An antibody Fv against a TfoX C-terminal domain-containing protein

The starting design is an Fv that sits across several helices and a short loop of the target, a TfoX C-terminal domain-containing protein, possibly represented by just one domain. All structures here, and all verdicts on whether a mutation helps or hurts binding, are computed rather than measured.

Target: MSQLTNLPNIGKILEKQLNTVGIKTIEDLKEIGSKEAWLKIREIDDSACYNRLCGLEGAIQNIRWFDLSDKDKKDLKDFYQFCK

Starting design: VH: QVQLQQSDAELVKPGASVKISCKASGYIFTFYGMHWAKQKPEQGLEWIGYISLLRGIIKYNEKFKGKATLTADKSSSTAYMQLNSLTSEDSAVYFCKRDVFAHWGQGTTLTVSS VL: DIQMTQSPASLSVSVGETVTITCRASENIGDSLAWYQQKQGKSPQLLVYAANELADGVPSRFSGSGSGTQYSLKINSLQSEDFGSYYCQHAGLFPYTFGGGTRLEIK

Predicted complex (target, then binder):
Amino acid sequence: MSQLTNLPNIGKILEKQLNTVGIKTIEDLKEIGSKEAWLKIREIDDSACYNRLCGLEGAIQNIRWFDLSDKDKKDLKDFYQFCK
Amino acid sequence: QVQLQQSDAELVKPGASVKISCKASGYIFTFYGMHWAKQKPEQGLEWIGYISLLRGIIKYNEKFKGKATLTADKSSSTAYMQLNSLTSEDSAVYFCKRDVFAHWGQGTTLTVSS
Amino acid sequence: DIQMTQSPASLSVSVGETVTITCRASENIGDSLAWYQQKQGKSPQLLVYAANELADGVPSRFSGSGSGTQYSLKINSLQSEDFGSYYCQHAGLFPYTFGGGTRLEIK
């Protein structure tokens, strides 16, 4: 049974990418965090965008990505821009 | 280009400790975790542990808890593995490897000899 | 812990032959599997990631397949530079486990 697609913002494609880089459970995702998970996915998909990063953080917080706080969105945006 | 440069081969006495280094270049050191692996002559590879610099998480294979200690120095972009209480069973080649798949150090040969 | 059972342990073959190496995981690993080649005295080199994705610069005679618990590396038309050791690895977060290896030798 898929645990990750029960989370907000995570569909089957993103679940497969997470599984491919070894992130299989919500506990795995929470431990590694949204930023490191996103970087791992970029190693197999260099088109990973800012919205995917926000989706991962939202999934960790159990909220839709557009409901992330302004502080969290800014933190993720700064990280994304630094990596870009 | 990503490069992981490991420290030179070591010859040490039983009971000693050694600290193997892995200097990283060609990427943002703090964004990727570092793995360590052991390979004894004519044997397979064993995973030792992982250090995540973004999260400050350290994970060990249970077999190596107490034997290995993983650290990193962000200012020098260098990961370290310390091996304690060395015995002949610790003689091996040790590799660092950047997460996720492709980037390995050249290996460091450790010989524990009385 | 996930156990990775790799077979055969060794194989003696001639240039031009086709080889299949297998790796079985003790539980579903969701295509989180890599194949490495290791030459004597060198570090491992990535051949295949994500079970079936060929790494950059790897010749097309190499291919990976499988899903769930059963995975294979196939080498078509072996070349002299293909002899060495091969390892599968579950490339997940924890535990990261290697197969026991396959030594591919010239007959």
């Amino acid at each position: 049974m898929s645990q990750l697609t029960n989370l907000p913002n995570i569909g089957k494609i993103l679940e497969k990418q997470l599984n491919t880089v070894g992130i299989k459970t919500i506990e795995d995702l929470k431990e590694i965090g949204s930023k490191e998970a996103w970087l791992k996915i970029r190693e197999i998909d260099d088109s990973a965008c800012y919205n995917r990063l926000c989706g991962l953080e939202g999934a960790i917080q159990n909220i839709r990505w557009f409901d992330l706080s302004d502080k969290d969105k800014k933190d993720l945006k700064d990280f994304y821009q630094f990596c870009k | 280009q990503v490069q992981l440069q490991q420290s030179d081969a070591e010859l040490v006495k039983p009971g000693a400790s050694v600290k193997i280094s892995c200097k990283a270049s060609g990427y943002i050191f703090t964004f990727y975790g570092m793995h360590w692996a052991k390979q004894k002559p004519e044997q397979g590879l064993e995973w030792i542990g992982y250090i995540s610099l973004l999260r400050g998480i350290i994970k060990y294979n249970e077999k190596f808890k107490g034997k290995a200690t993983l650290t990193a120095d962000k200012s020098s972009s260098t990961a370290y593995m310390q091996l304690n209480s060395l015995t002949s069973e610790d003689s091996a080649v040790y590799f660092c490897k950047r997460d996720v798949f492709a980037h390995w150090g050249q290996g460091t040969t450790l010989t524990v000899s009385s | 812990d996930i156990q990775m059972t790799q077979s055969p342990a060794s194989l003696s073959v001639s240039v031009g032959e086709t080889v299949t190496i297998t790796c079985r995981a003790s539980e579903n690993i969701g295509d989180s599997l890599a194949w490495y080649q290791q030459k004597q005295g060198k570090s491992p080199q990535l051949l295949v990631y994500a079970a079936n994705e060929l790494a950059d610069g790897v010749p097309s005679r190499f291919s990976g397949s499988g899903s769930g618990t059963q995975y294979s590396l196939k080498i078509n038309s072996l070349q002299s530079e293909d002899f060495g050791s091969y390892y599968c690895q579950h490339a997940g977060l924890f535990p990261y486990t290697f197969g026991g290896g396959t030594r591919l030798e010239i007959k």

Numbering is sequential along each chain. Binder residues are marked VH or VL, and the rest are the target's. CDR-H1 covers a hydrophobic patch of Leu39, Phe79, Phe82 and Cys83. CDR-H2 faces Glu31 and Glu36, CDR-H3 meets Lys40 and Glu43, and VL reaches Lys16, Thr20, Ile32 and Ile44. Each variant is made from the parent, the best design so far.

Carrying VL Phe94 to Tyr, the binder is predicted to bind more weakly than the parent. This CDR-L3 phenylalanine has no steady target contact, and the variant has no reliable pose, so the contacts do not explain the cost.

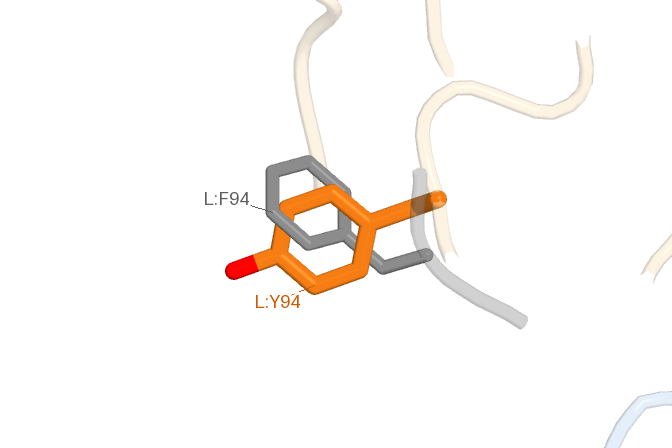
VL Phe94 to Tyr, with no target residue near enough to draw; close-ups show old side chains in gray, new ones in orange and target residues in blue. In every panel, a dashed line is a polar contact in that particular model; only those that persist from model to model count as bonds in the text.

With VH Lys59 to Asn, modelled binding drops sharply. The CDR-H2 lysine forms a salt bridge with Glu31, which the shorter, neutral asparagine cannot replace. That loss may be why the variant finds no convincing pose.

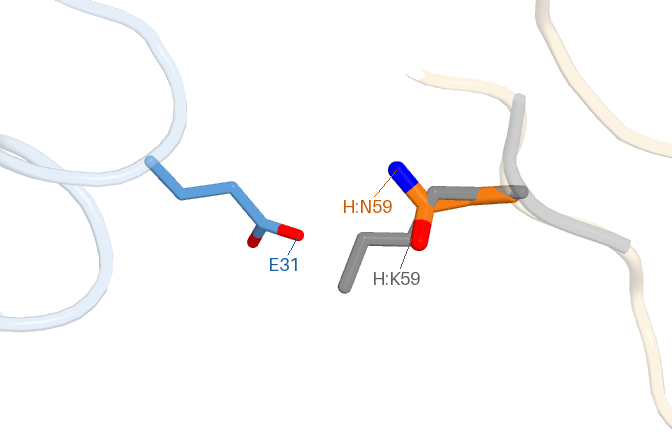
VH Lys59 to Asn on the parent's pose, with Glu31.

After VL Ala50 to Tyr, the binder is expected to bind far more loosely. The CDR-L2 alanine just grazes Thr20. The variant cannot be placed reliably, perhaps because the gap is too small for a ring.

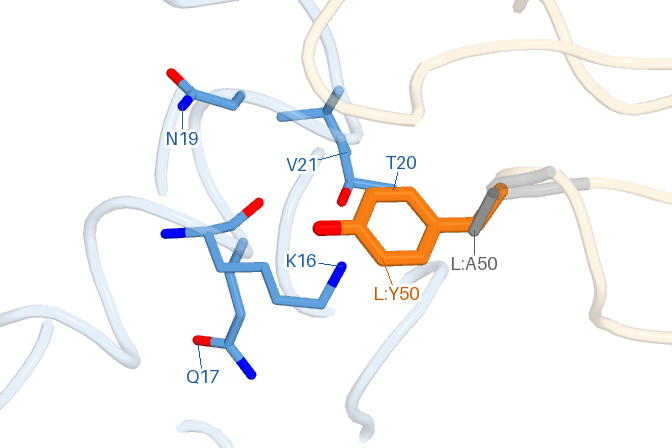
VL Ala50 to Tyr on the parent's pose, with Lys16, Asn19 and Thr20.

If VH Tyr32 changes to Arg, the complex is predicted to form much less readily. The CDR-H1 tyrosine rests against Leu39, a greasy partner that probably suits a ring better than a charge. No dependable pose emerges.

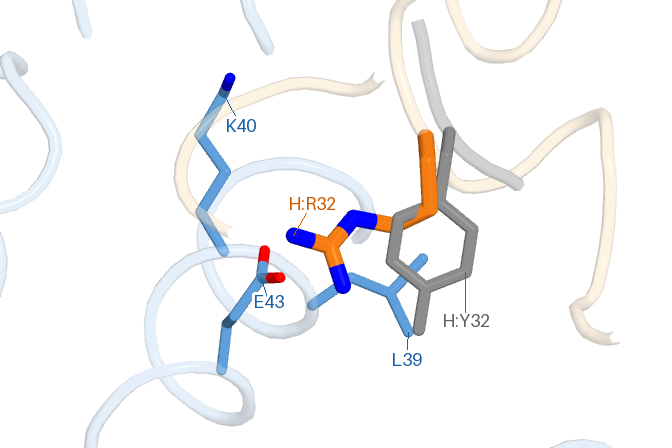
VH Tyr32 to Arg on the parent's pose, with Leu39, Lys40 and Glu43.

Carrying VH Tyr50 to Asn and VH Asp99 to Tyr, the binder has a much weaker predicted interaction and an uncertain pose. VH Tyr50 hydrogen-bonds to Glu36, while VH Asp99 pairs with Lys40 despite lying near the like-charged Glu36. Removing that repulsion also removes the salt bridge, and either mutation could be responsible.

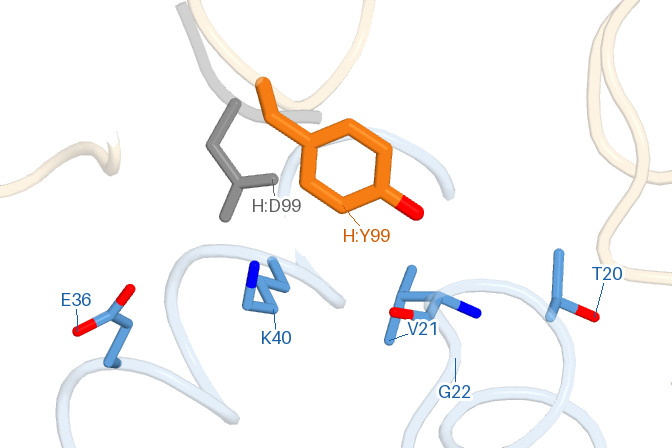
VH Asp99 to Tyr on the parent's pose, with Glu36 and Lys40.

With VL Tyr49 to Thr, computed binding falls steeply and the pose is unresolved. This framework tyrosine lies against Ile44, which threonine is probably too short to cover.

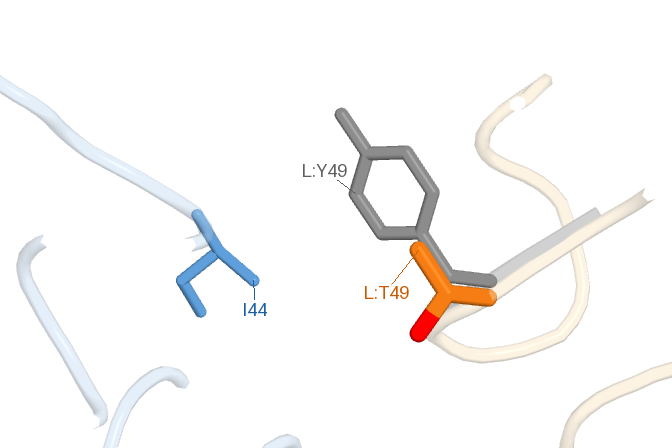
VL Tyr49 to Thr on the parent's pose, with Ile44.

After VH Phe31 to Leu, the binder is predicted to bind tighter. The CDR-H1 leucine touches the same Leu39, Phe79, Phe82 and Cys83 as the ring it replaces. The smaller, branched side chain may simply fit this hydrophobic patch more comfortably. The variant becomes the parent.

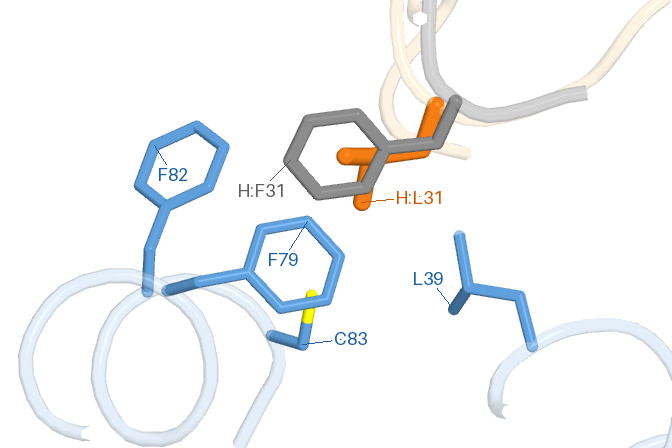
VH Phe31 to Leu, with Leu39, Phe79, Phe82 and Cys83.

If VL Asp31 changes to Ser and VL Tyr49 to Leu, the complex is expected to form far less readily. The pair gives up a CDR-L1 salt bridge with Lys16 and the ring against Ile44, and no clear pose remains. The earlier threonine result casts suspicion on VL position 49, but the effects are not separated.

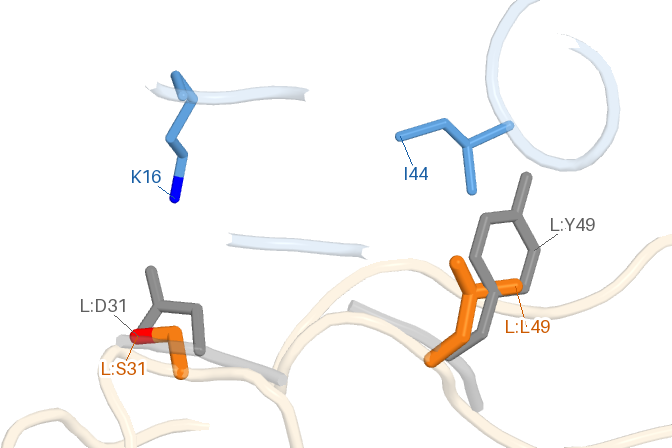
VL Asp31 to Ser and VL Tyr49 to Leu on the parent's pose, with Lys16 and Ile44.

Carrying VH Leu31 to Met, the binder is predicted to hold the target far more weakly, without a settled pose. Hydrophobicity alone seems insufficient for the Leu39 and Phe79 patch. Flexible, unbranched methionine may fill it less well than leucine or phenylalanine.

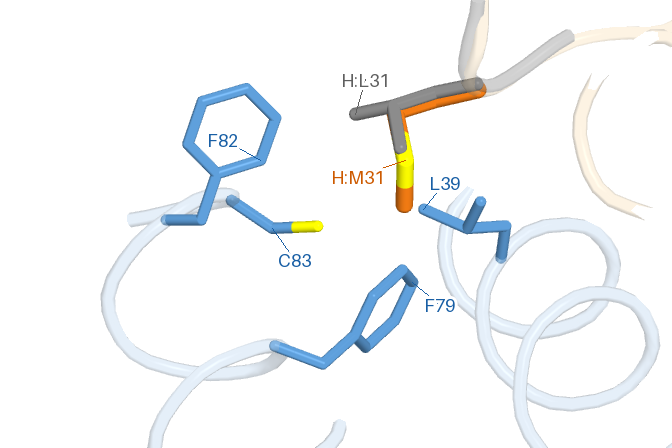
VH Leu31 to Met on the parent's pose, with Leu39, Phe79, Phe82 and Cys83.

With VH Ser52 to Thr and VL Tyr96 to Gly, modelled binding holds about steady. In CDR-H2, a hydrogen bond to Glu36 gives way to simple packing, and in CDR-L3 a faint touch on Lys40 disappears. Neither contact looks essential, though the effects could cancel. The parent stays.

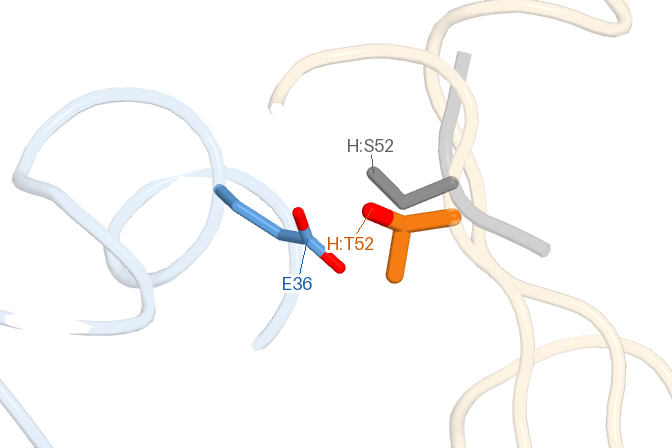
VH Ser52 to Thr, with Glu36.

After VH Arg55 to Gln and VL Ser32 to Trp, predicted binding is far looser and the pose is unclear. The CDR-H2 arginine hydrogen-bonds to the backbone of Lys30, Glu31 and Ile32, and the CDR-L1 serine sits against Thr20. Lost charge or added bulk could each account for the result.

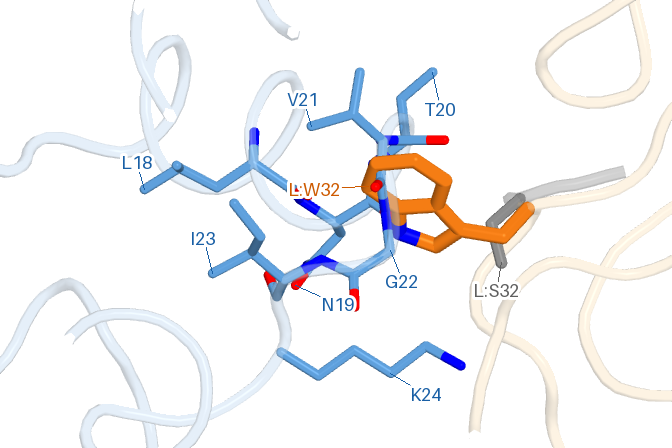
VL Ser32 to Trp on the parent's pose, with Asn19, Thr20 and Val21.

If VH Ile28 and VH Arg98 both change to Leu, the complex is predicted to form much less readily, with no trustworthy pose. The isoleucine contacts Phe82, and the CDR-H3 arginine forms a salt bridge with Glu43. Losing the charge is the more drastic change, but it is not tested alone.

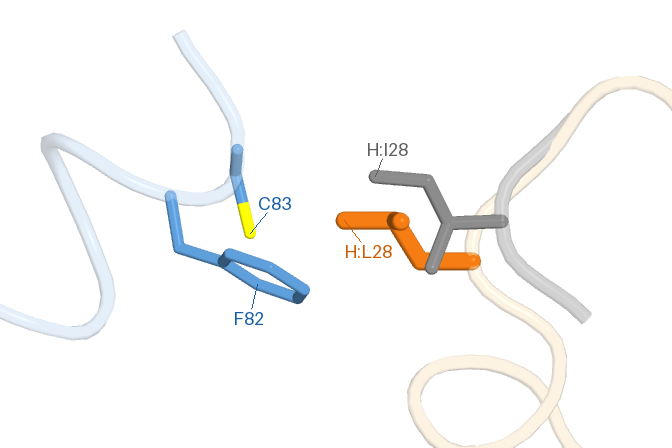
VH Ile28 to Leu, with Phe82 and Cys83.

Carrying VL Ala91 to Val, the binder has a far weaker computed interaction. The CDR-L3 alanine only brushes Val21 and Gly22. The variant has no firm pose, so this parent may be unable to accommodate two extra methyl groups.

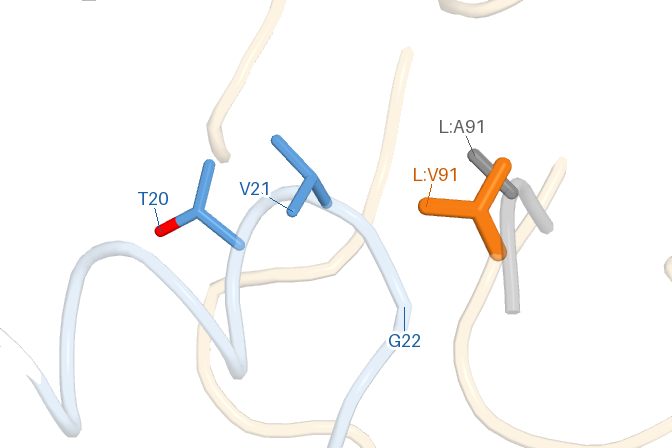
VL Ala91 to Val, with Thr20, Val21 and Gly22.

With VH Arg55 to Lys and VL Tyr96 to Thr, modelled binding rises sharply. Lysine keeps the positive charge and the hydrogen bonds to the backbone of Lys30 and Glu31, but leaves Ile32. Threonine makes no steady target contact, and VL Leu93 loses its backbone hydrogen bond with Gly22. These losses do not explain the gain, though smaller side chains may let the loops settle better. Neither mutation can be credited alone, and both pass into the new parent.

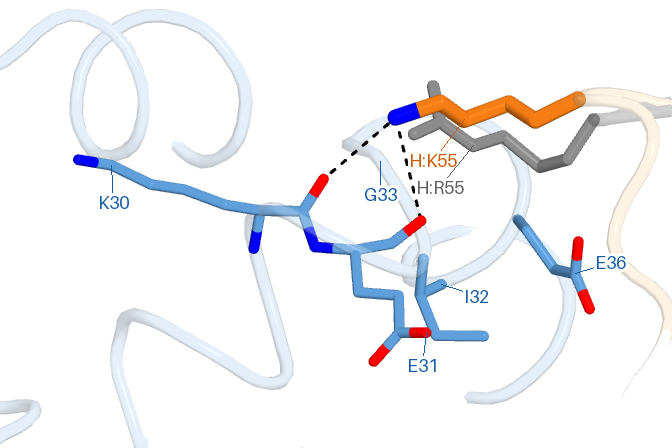
VH Arg55 to Lys, with Lys30, Glu31 and Ile32.

After VL Ala91 to Val on this parent, the binder is expected to bind tighter. Valine now packs against Val21, and VH Phe101 and VH Ala102 gain backbone hydrogen bonds to Glu43. Only VH position 55 and VL position 96 differ from the earlier attempt, so the valine's value depends on its background. Removing the tyrosine from the same loop may have made room. The valine is carried forward.

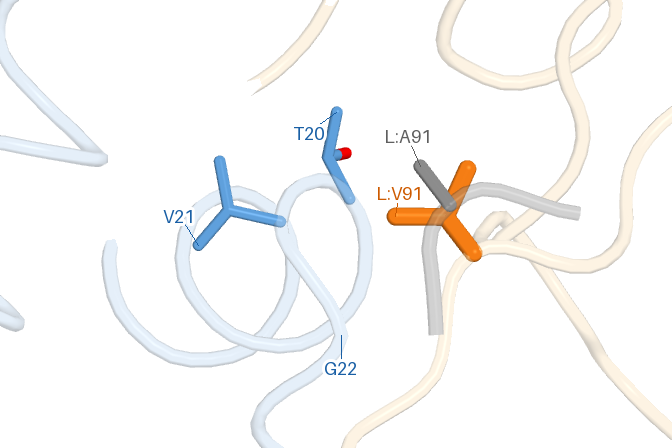
VL Ala91 to Val, with Thr20, Val21 and Gly22.

If VL Phe94 changes to Tyr on this parent, the complex is predicted to form less readily. Phenylalanine now rests on Ile32, whereas tyrosine only skims Glu31 and Ile32. VH Lys55 picks up contact with Ile32, apparently without compensating. The hydroxyl seems unwelcome in both backgrounds.

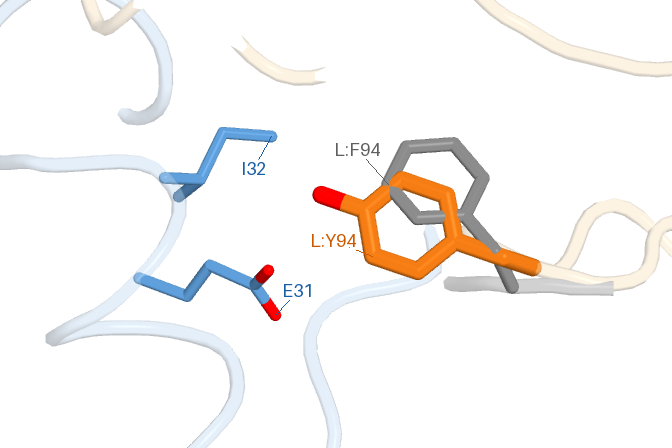
VL Phe94 to Tyr, with Glu31 and Ile32.

Carrying VL Asp31 to Thr, the binder roughly matches the parent in predicted binding. Threonine still lies against Lys16 but trades the salt bridge for hydrogen bonds to the backbone and side chain of Thr20, while VH Ala102 loses its bond to Glu43. The exchange appears even, and the parent keeps aspartate.

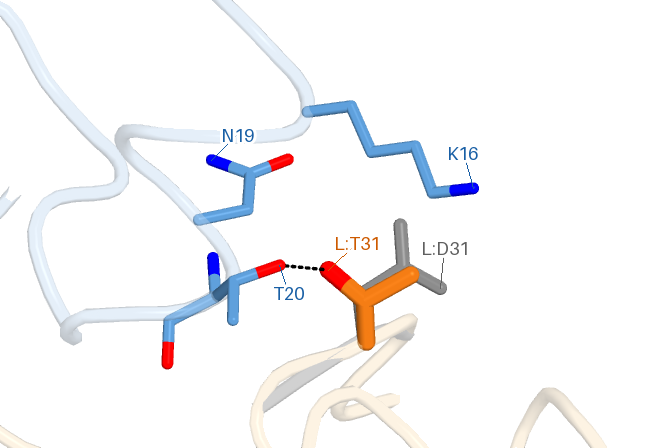
VL Asp31 to Thr, with Lys16, Asn19 and Thr20.

The best design carries VH Phe31 to Leu, VH Arg55 to Lys, VL Ala91 to Val and VL Tyr96 to Thr. It is predicted to bind far better than the start, with a confidently modelled interface.

Final design: VH: QVQLQQSDAELVKPGASVKISCKASGYIFTLYGMHWAKQKPEQGLEWIGYISLLKGIIKYNEKFKGKATLTADKSSSTAYMQLNSLTSEDSAVYFCKRDVFAHWGQGTTLTVSS VL: DIQMTQSPASLSVSVGETVTITCRASENIGDSLAWYQQKQGKSPQLLVYAANELADGVPSRFSGSGSGTQYSLKINSLQSEDFGSYYCQHVGLFPTTFGGGTRLEIK

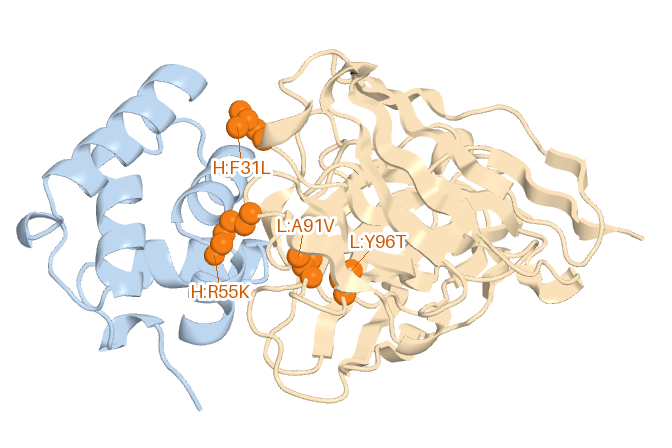
The final complex, with the target pale blue, the binder pale orange and the side chains changed from the start as orange spheres.

The predictions favor well-fitted hydrophobic contacts: leucine at VH 31 on the Leu39, Phe79, Phe82 and Cys83 patch, tyrosines at VH 32 and VL 49 against Leu39 and Ile44, and phenylalanine at VL 94 against Ile32. Valine at VL 91 suits Val21, but helps only once VH Lys55 and VL Thr96 are present.

They also favor complementary charge, most clearly VH Lys59 opposite Glu31. Evidence from paired mutations supports keeping VH Arg98 at Glu43, VH Asp99 at Lys40, VH Tyr50 at Glu36 and lysine at VH 55 beside the Lys30 and Glu31 backbone. VL 31 accepts either aspartate or threonine.

The changes to avoid, by these predictions, are methionine at VH 31, arginine at VH 32, tyrosine at VL 94, shortening VL 49, neutralizing VH 59, and a large ring near Thr20 at VL 50 or possibly VL 32.